Biochemist: The target is a DsrE family protein from the Terrabacteria group.

Target sequence: MAVITVKVSGAPYGSEAFYNTMRFVLAALSEGHEVNVFLLGDAVAAARKGQETPEFPGLLEGAMPNAEELLKSAIRMGARVKACGVCCKQRAITQEDMVEGCSIGSMKDLANWIVYSDKSVDF

Starting minibinder: GKIKTVKFKSLKEAKKFIKKYFKKHFKKSDRAAQFFMRILLNFAEEVLNGGDPKFIKLLIRALKKIKKNYPKLRKKFKKIKASKNYPEITVED

Computed backbone of the complex, before any changes:
Amino acid sequence: MAVITVKVSGAPYGSEAFYNTMRFVLAALSEGHEVNVFLLGDAVAAARKGQETPEFPGLLEGAMPNAEELLKSAIRMGARVKACGVCCKQRAITQEDMVEGCSIGSMKDLANWIVYSDKSVDF
Amino acid sequence: GKIKTVKFKSLKEAKKFIKKYFKKHFKKSDRAAQFFMRILLNFAEEVLNGGDPKFIKLLIRALKKIKKNYPKLRKKFKKIKASKNYPEITVED
């Protein structure tokens, strides 16, 4: 069992960066590893409550999965999730806007997570 | 050790038993045990809420992988499964 810190800065929609990040996170959790997820930049939007994706995923083959649901799945598998406070403030996102299990964090939190992890991965 | 199988009919029952069992047998500072307990509680909640069977299988896989590398967890938690929408665990008392 290892501790892995994952930093992601890509937008939750419009690219595959966040989706691929969460595929890695869920895979690592399913192997029994501890995973810390730190959301930076545009990725902080993934933590917002009430995200609604298109109702026609079959008609939009290849449509991106719901980022909130991916993040909730990771949290339920034991991930710890923090979102950069400055990045959230810049996007009008408050702690109360965020899914349960995600908290506002700082660059100091990220640095400590990396120092005390076995591995770190950037997406 | 004495083997006991417990089936939880509510999340309140599951939380009470699991938290008490970990407090009795594992230290609060035991990071791996605390991580296992967190996933076990989420597993119980998913089963009781009728969650996606595929996701429940991932939770069981994670619990098995953690146990594999921790002899005391493997000794204390013999079996973890879902029985007709009820989480069921077999533990050593």
């Amino acid at each position: 069992m290892a501790v892995i810190t994952v930093k992601v800065s890509g937008a939750p929609y419009g690219s595959e960066a966040f989706y691929n990040t969460m595929r890695f996170v869920l895979a690592a959790l399913s192997e029994g590893h501890e995973v810390n997820v730190f959301l930076l930049g545009d990725a902080v939007a993934a933590a917002r409550k009430g995200q609604e994706t298109p109702e026609f995923p079959g008609l939009l083959e290849g449509a991106m999965p719901n980022a909130e649901e991916l993040l909730k799945s990771a949290i339920r598998m034991g991930a710890r999730v923090k979102a950069c406070g400055v990045c959230c403030k810049q996007r009008a996102i408050t702690q109360e806007d965020m899914v349960e299990g995600c908290s506002i964090g700082s660059m100091k939190d990220l640095a400590n997570w990396i120092v005390y992890s076995d591995k770190s991965v950037d997406f | 050790g004495k083997i006991k199988t417990v089936k939880f009919k509510s999340l309140k029952e599951a939380k009470k038993f699991i938290k008490k069992y970990f407090k009795k047998h594992f230290k609060k500072s035991d990071r791996a045990a605390q991580f296992f307990m967190r996933i076990l509680l989420n597993f119980a909640e998913e089963v009781l809420n009728g969650g996606d069977p595929k996701f429940i299988k991932l939770l069981i896989r994670a619990l098995k992988k953690i146990k594999k590398n921790y002899p005391k967890l493997r000794k204390k938690f013999k079996k973890i499964k879902a029985s007709k929408n009820y989480p069921e665990i077999t533990v050593e008392d």

Structural biologist: All structures and binding outcomes here are computed predictions, not measurements.

Biochemist: The first trial is Ala32→Pro in binder helix 2. Is it predicted to enhance affinity, reduce it, or be neutral?

Structural biologist: Neutral, so the parent stays. Proline rests against target Met1, which alanine only grazes, without evident benefit.

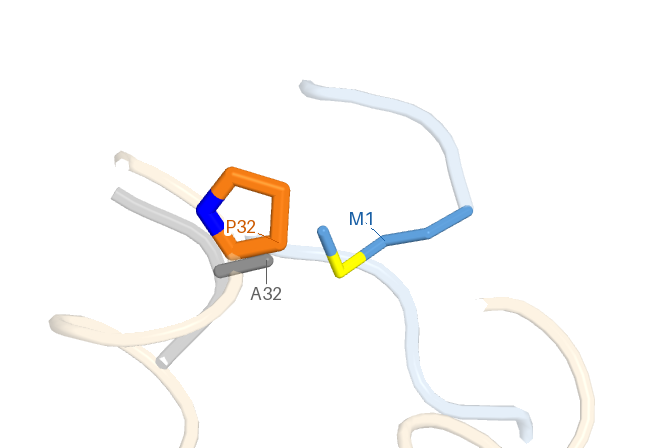
Ala32→Pro beside target Met1, with the old side chain gray, the new orange and target residues blue. Throughout, dashed lines are the polar contacts of just the one model drawn; the description keeps to bonds found in a majority of the models.

Biochemist: Is Phe35→Ile, also in helix 2, predicted to bind worse than the parent?

Structural biologist: Yes, far worse, with no reliable placement on the target. Phenylalanine lies against target Met1, His33, Glu34 and Gly78, a patch that the shorter, branched isoleucine probably cannot cover.

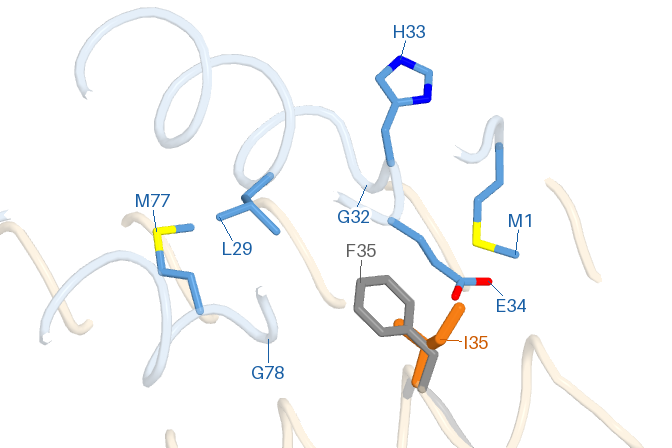
Phe35→Ile overlaid on the parent's pose, near target Met1, His33 and Glu34.

Biochemist: Is Lys15→Glu in helix 1 with Asn69→Arg in helix 3 a predicted downgrade?

Structural biologist: No, an upgrade, and the new parent. Asn69 only brushes target Met1, whereas the longer arginine hydrogen-bonds to target Glu31's backbone, though binder Ile66 leaves Met1. Position 15 makes no lasting contact either way, so arginine is the likelier contributor, but it isn't tested alone.

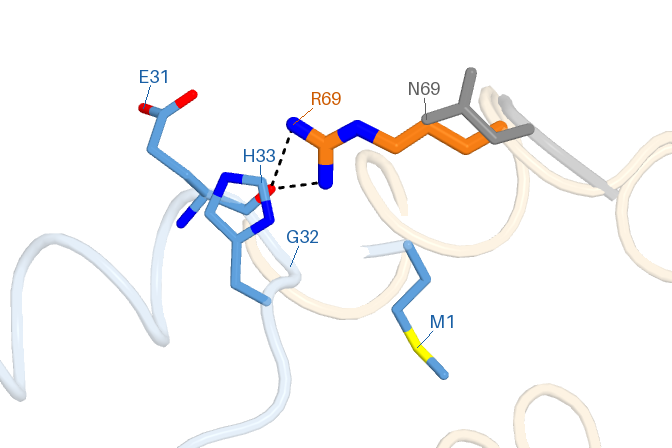
Asn69→Arg near target Met1, Glu31, Gly32 and His33.

Biochemist: How would you classify the predicted effect of Asn42→Ser in helix 2 with Arg69→Lys?

Structural biologist: Affinity-reducing. Serine keeps a hydrogen bond to target Arg76's backbone but loses asparagine's other bonds to that residue. Lysine preserves the charge at 69 but not the bond to target Glu31's backbone. Either loss could matter.

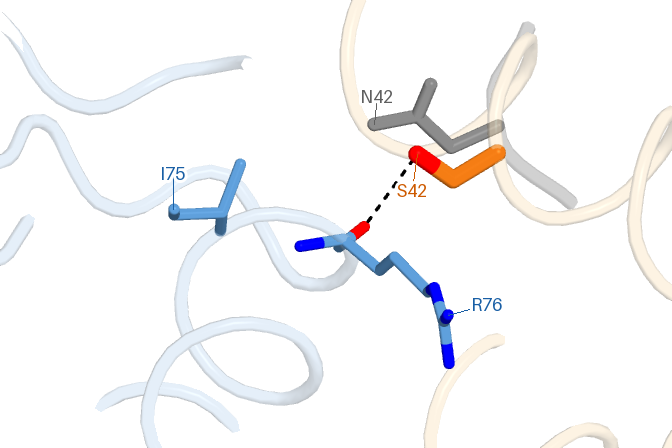
Asn42→Ser beside target Ile75 and Arg76.

Biochemist: Does Ala62→Gln in helix 3 bind worse in the model?

Structural biologist: No, better, and it becomes the parent. Alanine hardly reaches the target, while glutamine packs against target Leu29 and Met77 and hydrogen-bonds to both backbones. Binder Phe35 also gains contact with Leu29. Together these apparently outweigh binder Arg61 losing its contact with target Ser30 and its salt bridge to Glu31.

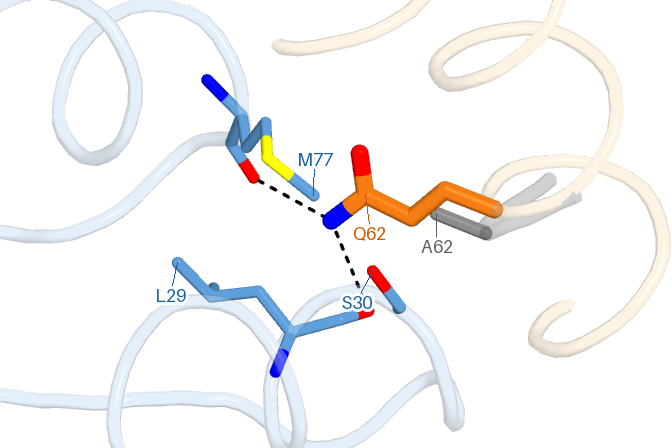
Ala62→Gln among target Leu29, Ser30 and Met77.

Biochemist: Should we expect a downgrade from Ala32→Tyr, Ile39→Leu and Glu45→Pro, all in helix 2?

Structural biologist: Yes, a large one. Tyrosine adds a hydrogen bond to target Met1's backbone, and leucine keeps isoleucine's contact with Met77. But proline removes the salt bridge to target Arg76, and binder Asn42 loses some bonding there too. Proline may distort the helix, though the blame cannot be separated.

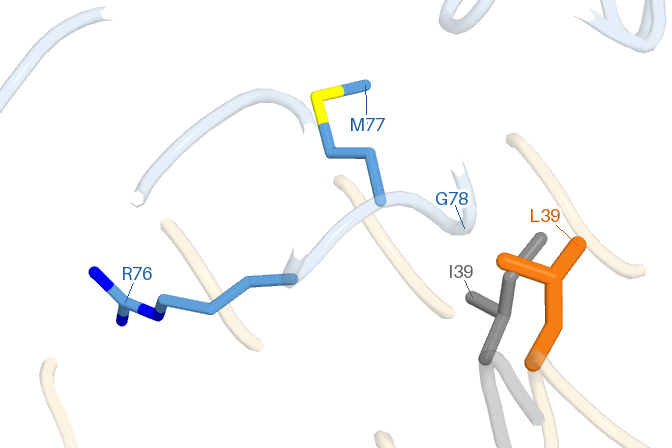
Ile39→Leu near target Arg76, Met77 and Gly78.

Biochemist: Where does the prediction put Ala32→Val and Phe35→Gln, combined with Leu59→Gln in helix 3?

Structural biologist: Strongly affinity-reducing, with no dependable complex. In the parent, Ala32 touches target Met1, Phe35 covers its patch and Leu59 meets Met77. Replacing the last two with polar amides plausibly sacrifices hydrophobic packing.

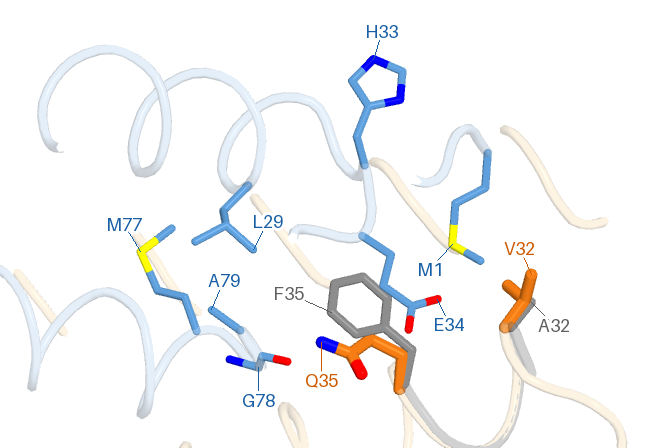
Phe35→Gln and Ala32→Val overlaid on the parent's pose, near target Met1, Leu29 and His33.

Biochemist: Is predicted binding worse with Arg31→Gly in helix 2, plus Lys65→Ser and Arg69→Phe in helix 3?

Structural biologist: Yes, much worse, and the binding mode is uncertain. The parent's Arg31 touches target Val3, while its Lys65 and Arg69 form salt bridges with target Glu31. None of the replacements supplies a positive charge, which may explain the drop.

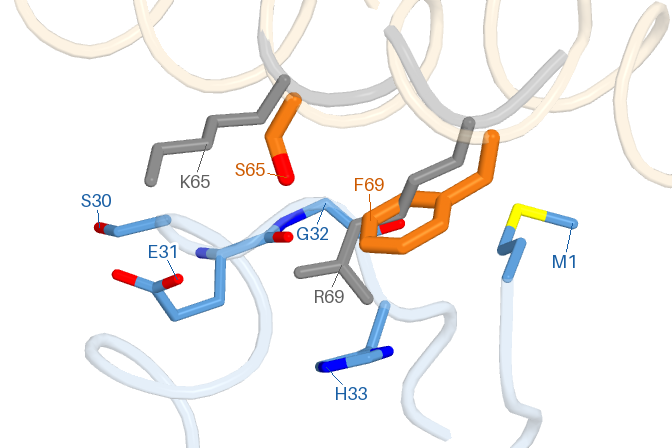
Arg69→Phe and Lys65→Ser overlaid on the parent's pose, near target Glu31 and His33.

Biochemist: Is Arg31→Val with Phe35→Tyr a computed step down?

Structural biologist: Yes, a steep one, with no trustworthy pose. Valine lacks the reach of arginine, which meets target Val3, and tyrosine brings a hydroxyl to the patch around target Leu29 and His33. Either could be responsible.

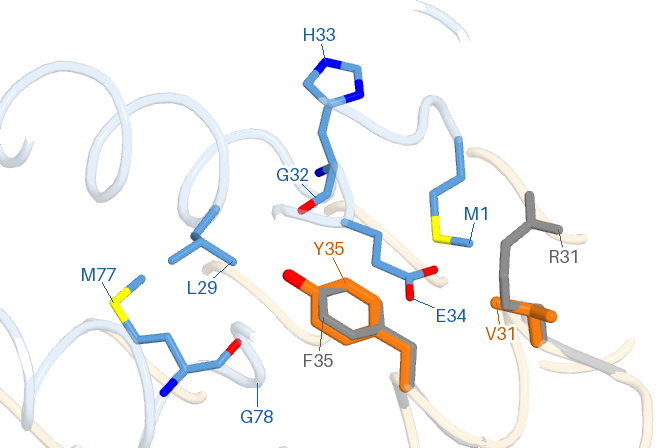
Phe35→Tyr and Arg31→Val overlaid on the parent's pose, near target Met1, Leu29 and His33.

Biochemist: How does the model classify Tyr21→His in helix 1 together with Ala32→Pro and Ile39→Val?

Structural biologist: Affinity-enhancing, so the new parent carries all three. Position 21 makes no stable contact before or after, proline keeps the contact with target Met1, and valine only skims Met77, which isoleucine packs against. Binder Arg69 gains packing on target Met1, Gly32 and His33. That may help, but the contacts don't reveal which substitution causes it.

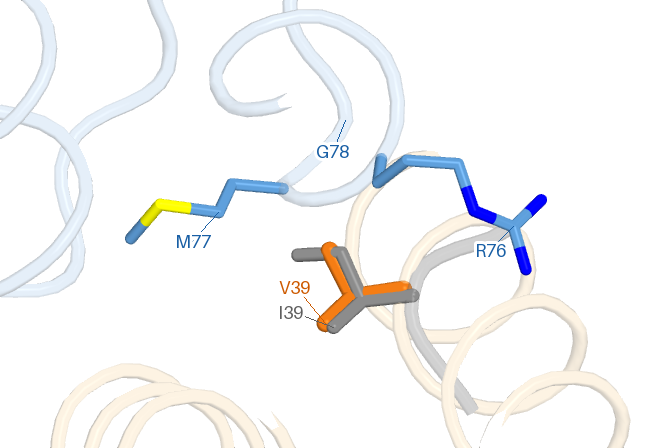
Ile39→Val near target Arg76, Met77 and Gly78.

Biochemist: Is Arg38→Leu in helix 2 expected to bind worse?

Structural biologist: Yes, far worse, without a credible pose. Arginine forms a salt bridge with target Glu34, hydrogen-bonds to Gly78's backbone and lies against Arg80. Leucine removes the like-charge pairing with Arg80 but can make neither polar interaction, and those evidently matter more.

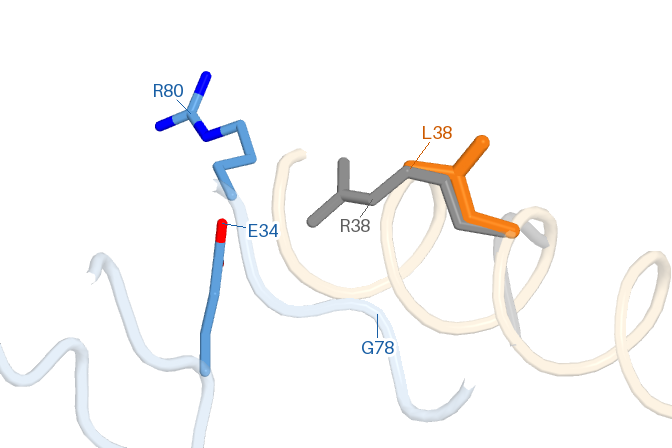
Arg38→Leu overlaid on the parent's pose, near target Glu34, Gly78 and Arg80.

Biochemist: Would Arg38→Met, with Phe55→Tyr and Leu58→Asn in helix 3, be a predicted downgrade?

Structural biologist: Yes, a major one, with no convincing complex. Methionine is long but uncharged. The other substitutions add polarity where Phe55 packs against target Ser73, Arg76 and Met77, and Leu58 against Met77. All are plausible contributors.

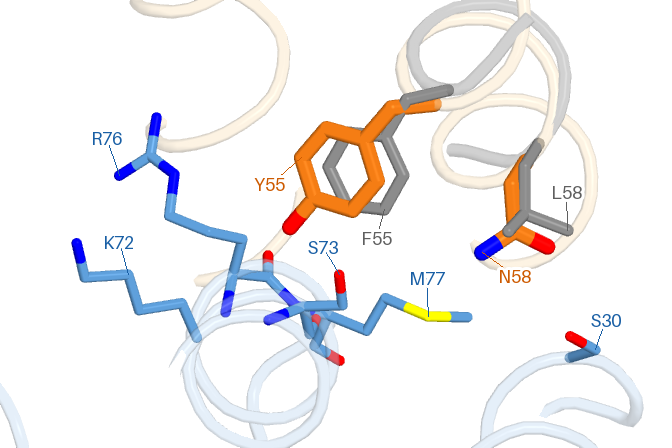
Phe55→Tyr and Leu58→Asn overlaid on the parent's pose, near target Ser73, Arg76 and Met77.

Biochemist: Which way does Phe35→Arg move predicted affinity, if at all?

Structural biologist: Sharply down. Arginine hydrogen-bonds to the backbones of target Gly32 and His33 but retains the ring's packing only at Glu34. Binder Arg38 loses its salt bridge and Leu58 leaves target Met77, although Arg61 regains its bridge to target Glu31. The new bonds seem a poor exchange for the aromatic face.

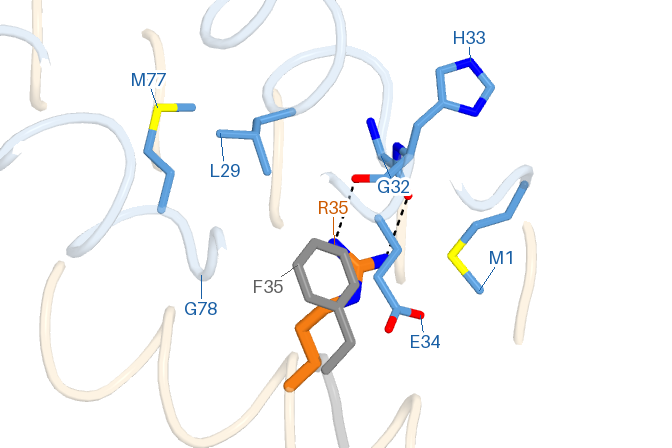
Phe35→Arg near target Gly32, His33 and Glu34.

Biochemist: Does the model rate Pro32→Trp, Val39→Gln and Gln62→Asn as worse?

Structural biologist: Yes, far worse, and it finds no reliable pose. Tryptophan adds bulk by target Met1, and glutamine adds polarity near Met77. Asparagine may be too short to link the target's Leu29 and Met77 backbones as Gln62 does. Their separate effects are unknown.

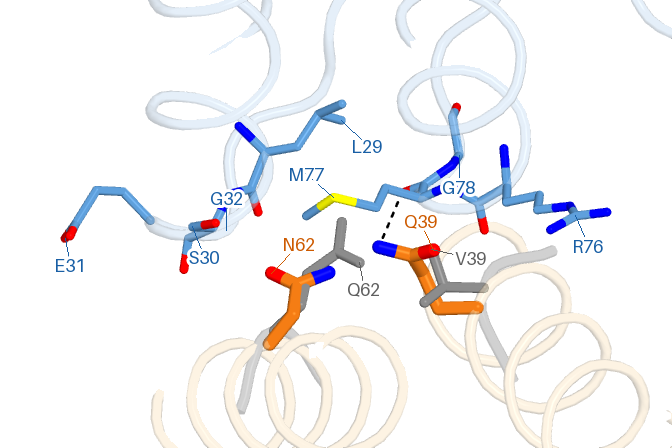
Gln62→Asn and Val39→Gln near target Leu29, Met77 and Gly78.

Biochemist: Is Arg31→Tyr with Val39→Tyr a downgrade in the predictions?

Structural biologist: Yes, a large one, leaving the pose unresolved. In this parent, Arg31 forms a salt bridge with target Glu34, which tyrosine cannot replace. A ring at 39 may also crowd target Met77 and Gly78, which valine just brushes.

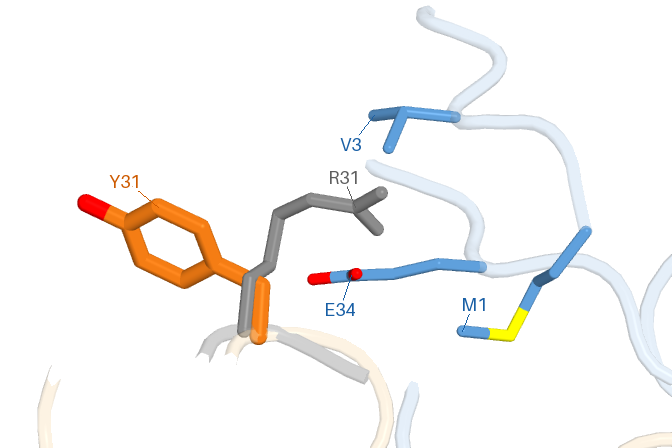
Arg31→Tyr overlaid on the parent's pose, near target Met1, Val3 and Glu34.

Biochemist: How is Arg38→Tyr predicted to affect affinity?

Structural biologist: It reduces it greatly. The binder shifts, and tyrosine meets target Tyr19 instead of Glu34, Gly78 and Arg80. Binder Phe35 and Arg69 lose some packing too, suggesting that Arg38 helps hold the whole interface in register.

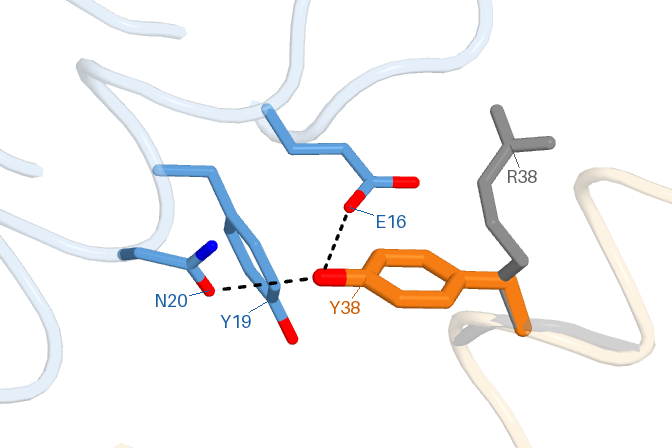
Arg38→Tyr, with the parent overlaid on the new pose, near target Glu16, Tyr19 and Asn20.

Biochemist: Is Arg38→Ile with Phe55→Ile worse in the calculations?

Structural biologist: Yes, much worse. Ile38 keeps none of arginine's contacts, and Ile55 only grazes target Ser73, giving up phenylalanine's packing on Arg76 and Met77. Both side chains appear too short for these sites.

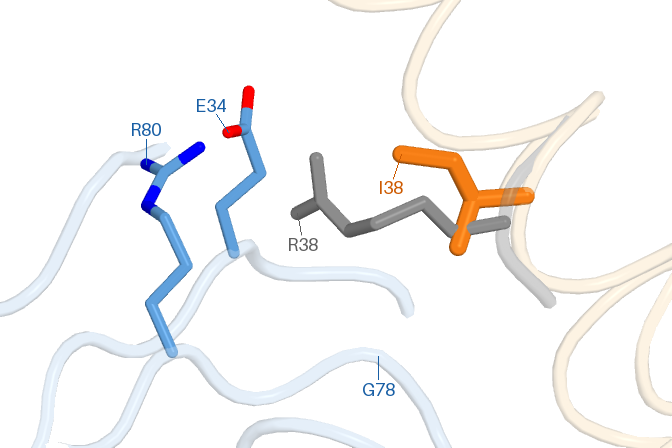
Arg38→Ile near target Glu34, Gly78 and Arg80.

Biochemist: Do Asn42→Trp, Glu45→Gln and Arg69→Tyr amount to a predicted downgrade?

Structural biologist: Yes, a severe one, with no dependable placement. The parent's Asn42 hydrogen-bonds to target Arg76, Glu45 pairs with that arginine's charge, and Arg69 pairs with target Glu31. The variant removes both charges and swaps a compact amide for a bulky ring, so it probably disturbs both sites.

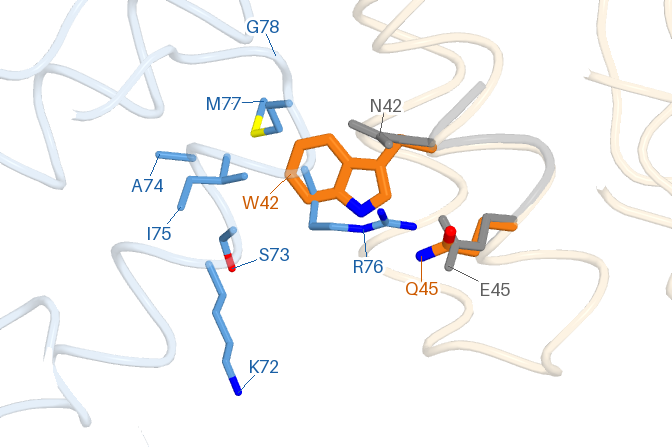
Asn42→Trp and Glu45→Gln overlaid on the parent's pose, near target Ile75, Arg76 and Met77.

Biochemist: What is the predicted class for Phe35→Tyr, Val39→Pro and Leu59→Ile?

Structural biologist: Strongly affinity-reducing. Tyrosine hydrogen-bonds to target His33's backbone but leaves Leu29 and Gly78. Proline makes only glancing contact, like valine, and may strain helix 2, while isoleucine loosens leucine's packing on target Met77. Binder Arg38 and Arg69 lose their salt bridges and Gln62 its bond to Leu29, apparently outweighing gains such as Arg61's restored salt bridge.

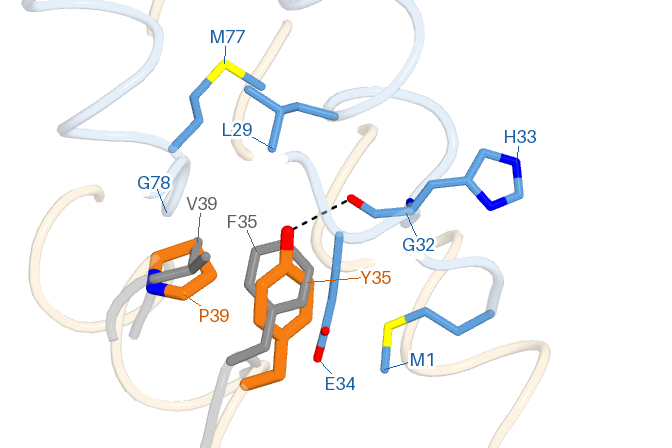
Phe35→Tyr and Val39→Pro near target His33, Met77 and Gly78.

Biochemist: Which design is best overall?

Structural biologist: The one carrying Lys15→Glu, Tyr21→His, Ala32→Pro, Ile39→Val, Ala62→Gln and Asn69→Arg. It is predicted to bind far better than the start, with a confidently modelled interface.

Final sequence: GKIKTVKFKSLKEAEKFIKKHFKKHFKKSDRPAQFFMRVLLNFAEEVLNGGDPKFIKLLIRQLKKIKKRYPKLRKKFKKIKASKNYPEITVED

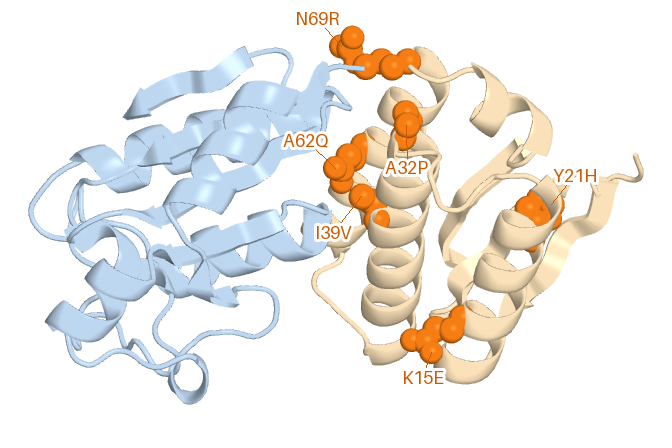
The final complex, with the target pale blue, the binder pale orange and substituted side chains as orange spheres.

Biochemist: What does this target want from a binder?

Structural biologist: The predictions favor phenylalanine at binder position 35, covering the patch around target Leu29, His33 and Gly78, and arginine at 38, reaching target Glu34 and the Gly78 backbone. Glutamine at 62 links the target's Leu29 and Met77 backbones. Single substitutions support all three choices.

The remaining evidence comes mostly from combined changes and modelled contacts. It favors hydrophobic Phe55, Leu58 and Leu59 around target Met77, with Asn42, Glu45 and Glu46 engaging target Arg76. Long, positive side chains suit the target's glutamates: binder Arg31 for Glu34, and Lys65 and Arg69 for Glu31. Compact residues seem preferable at 32 and 39.

The predictions argue against replacing Phe35 or Arg38, stripping away those charge pairs, or placing proline in the middle of helix 2. An extra hydrogen bond is no guarantee of improvement when it costs existing packing.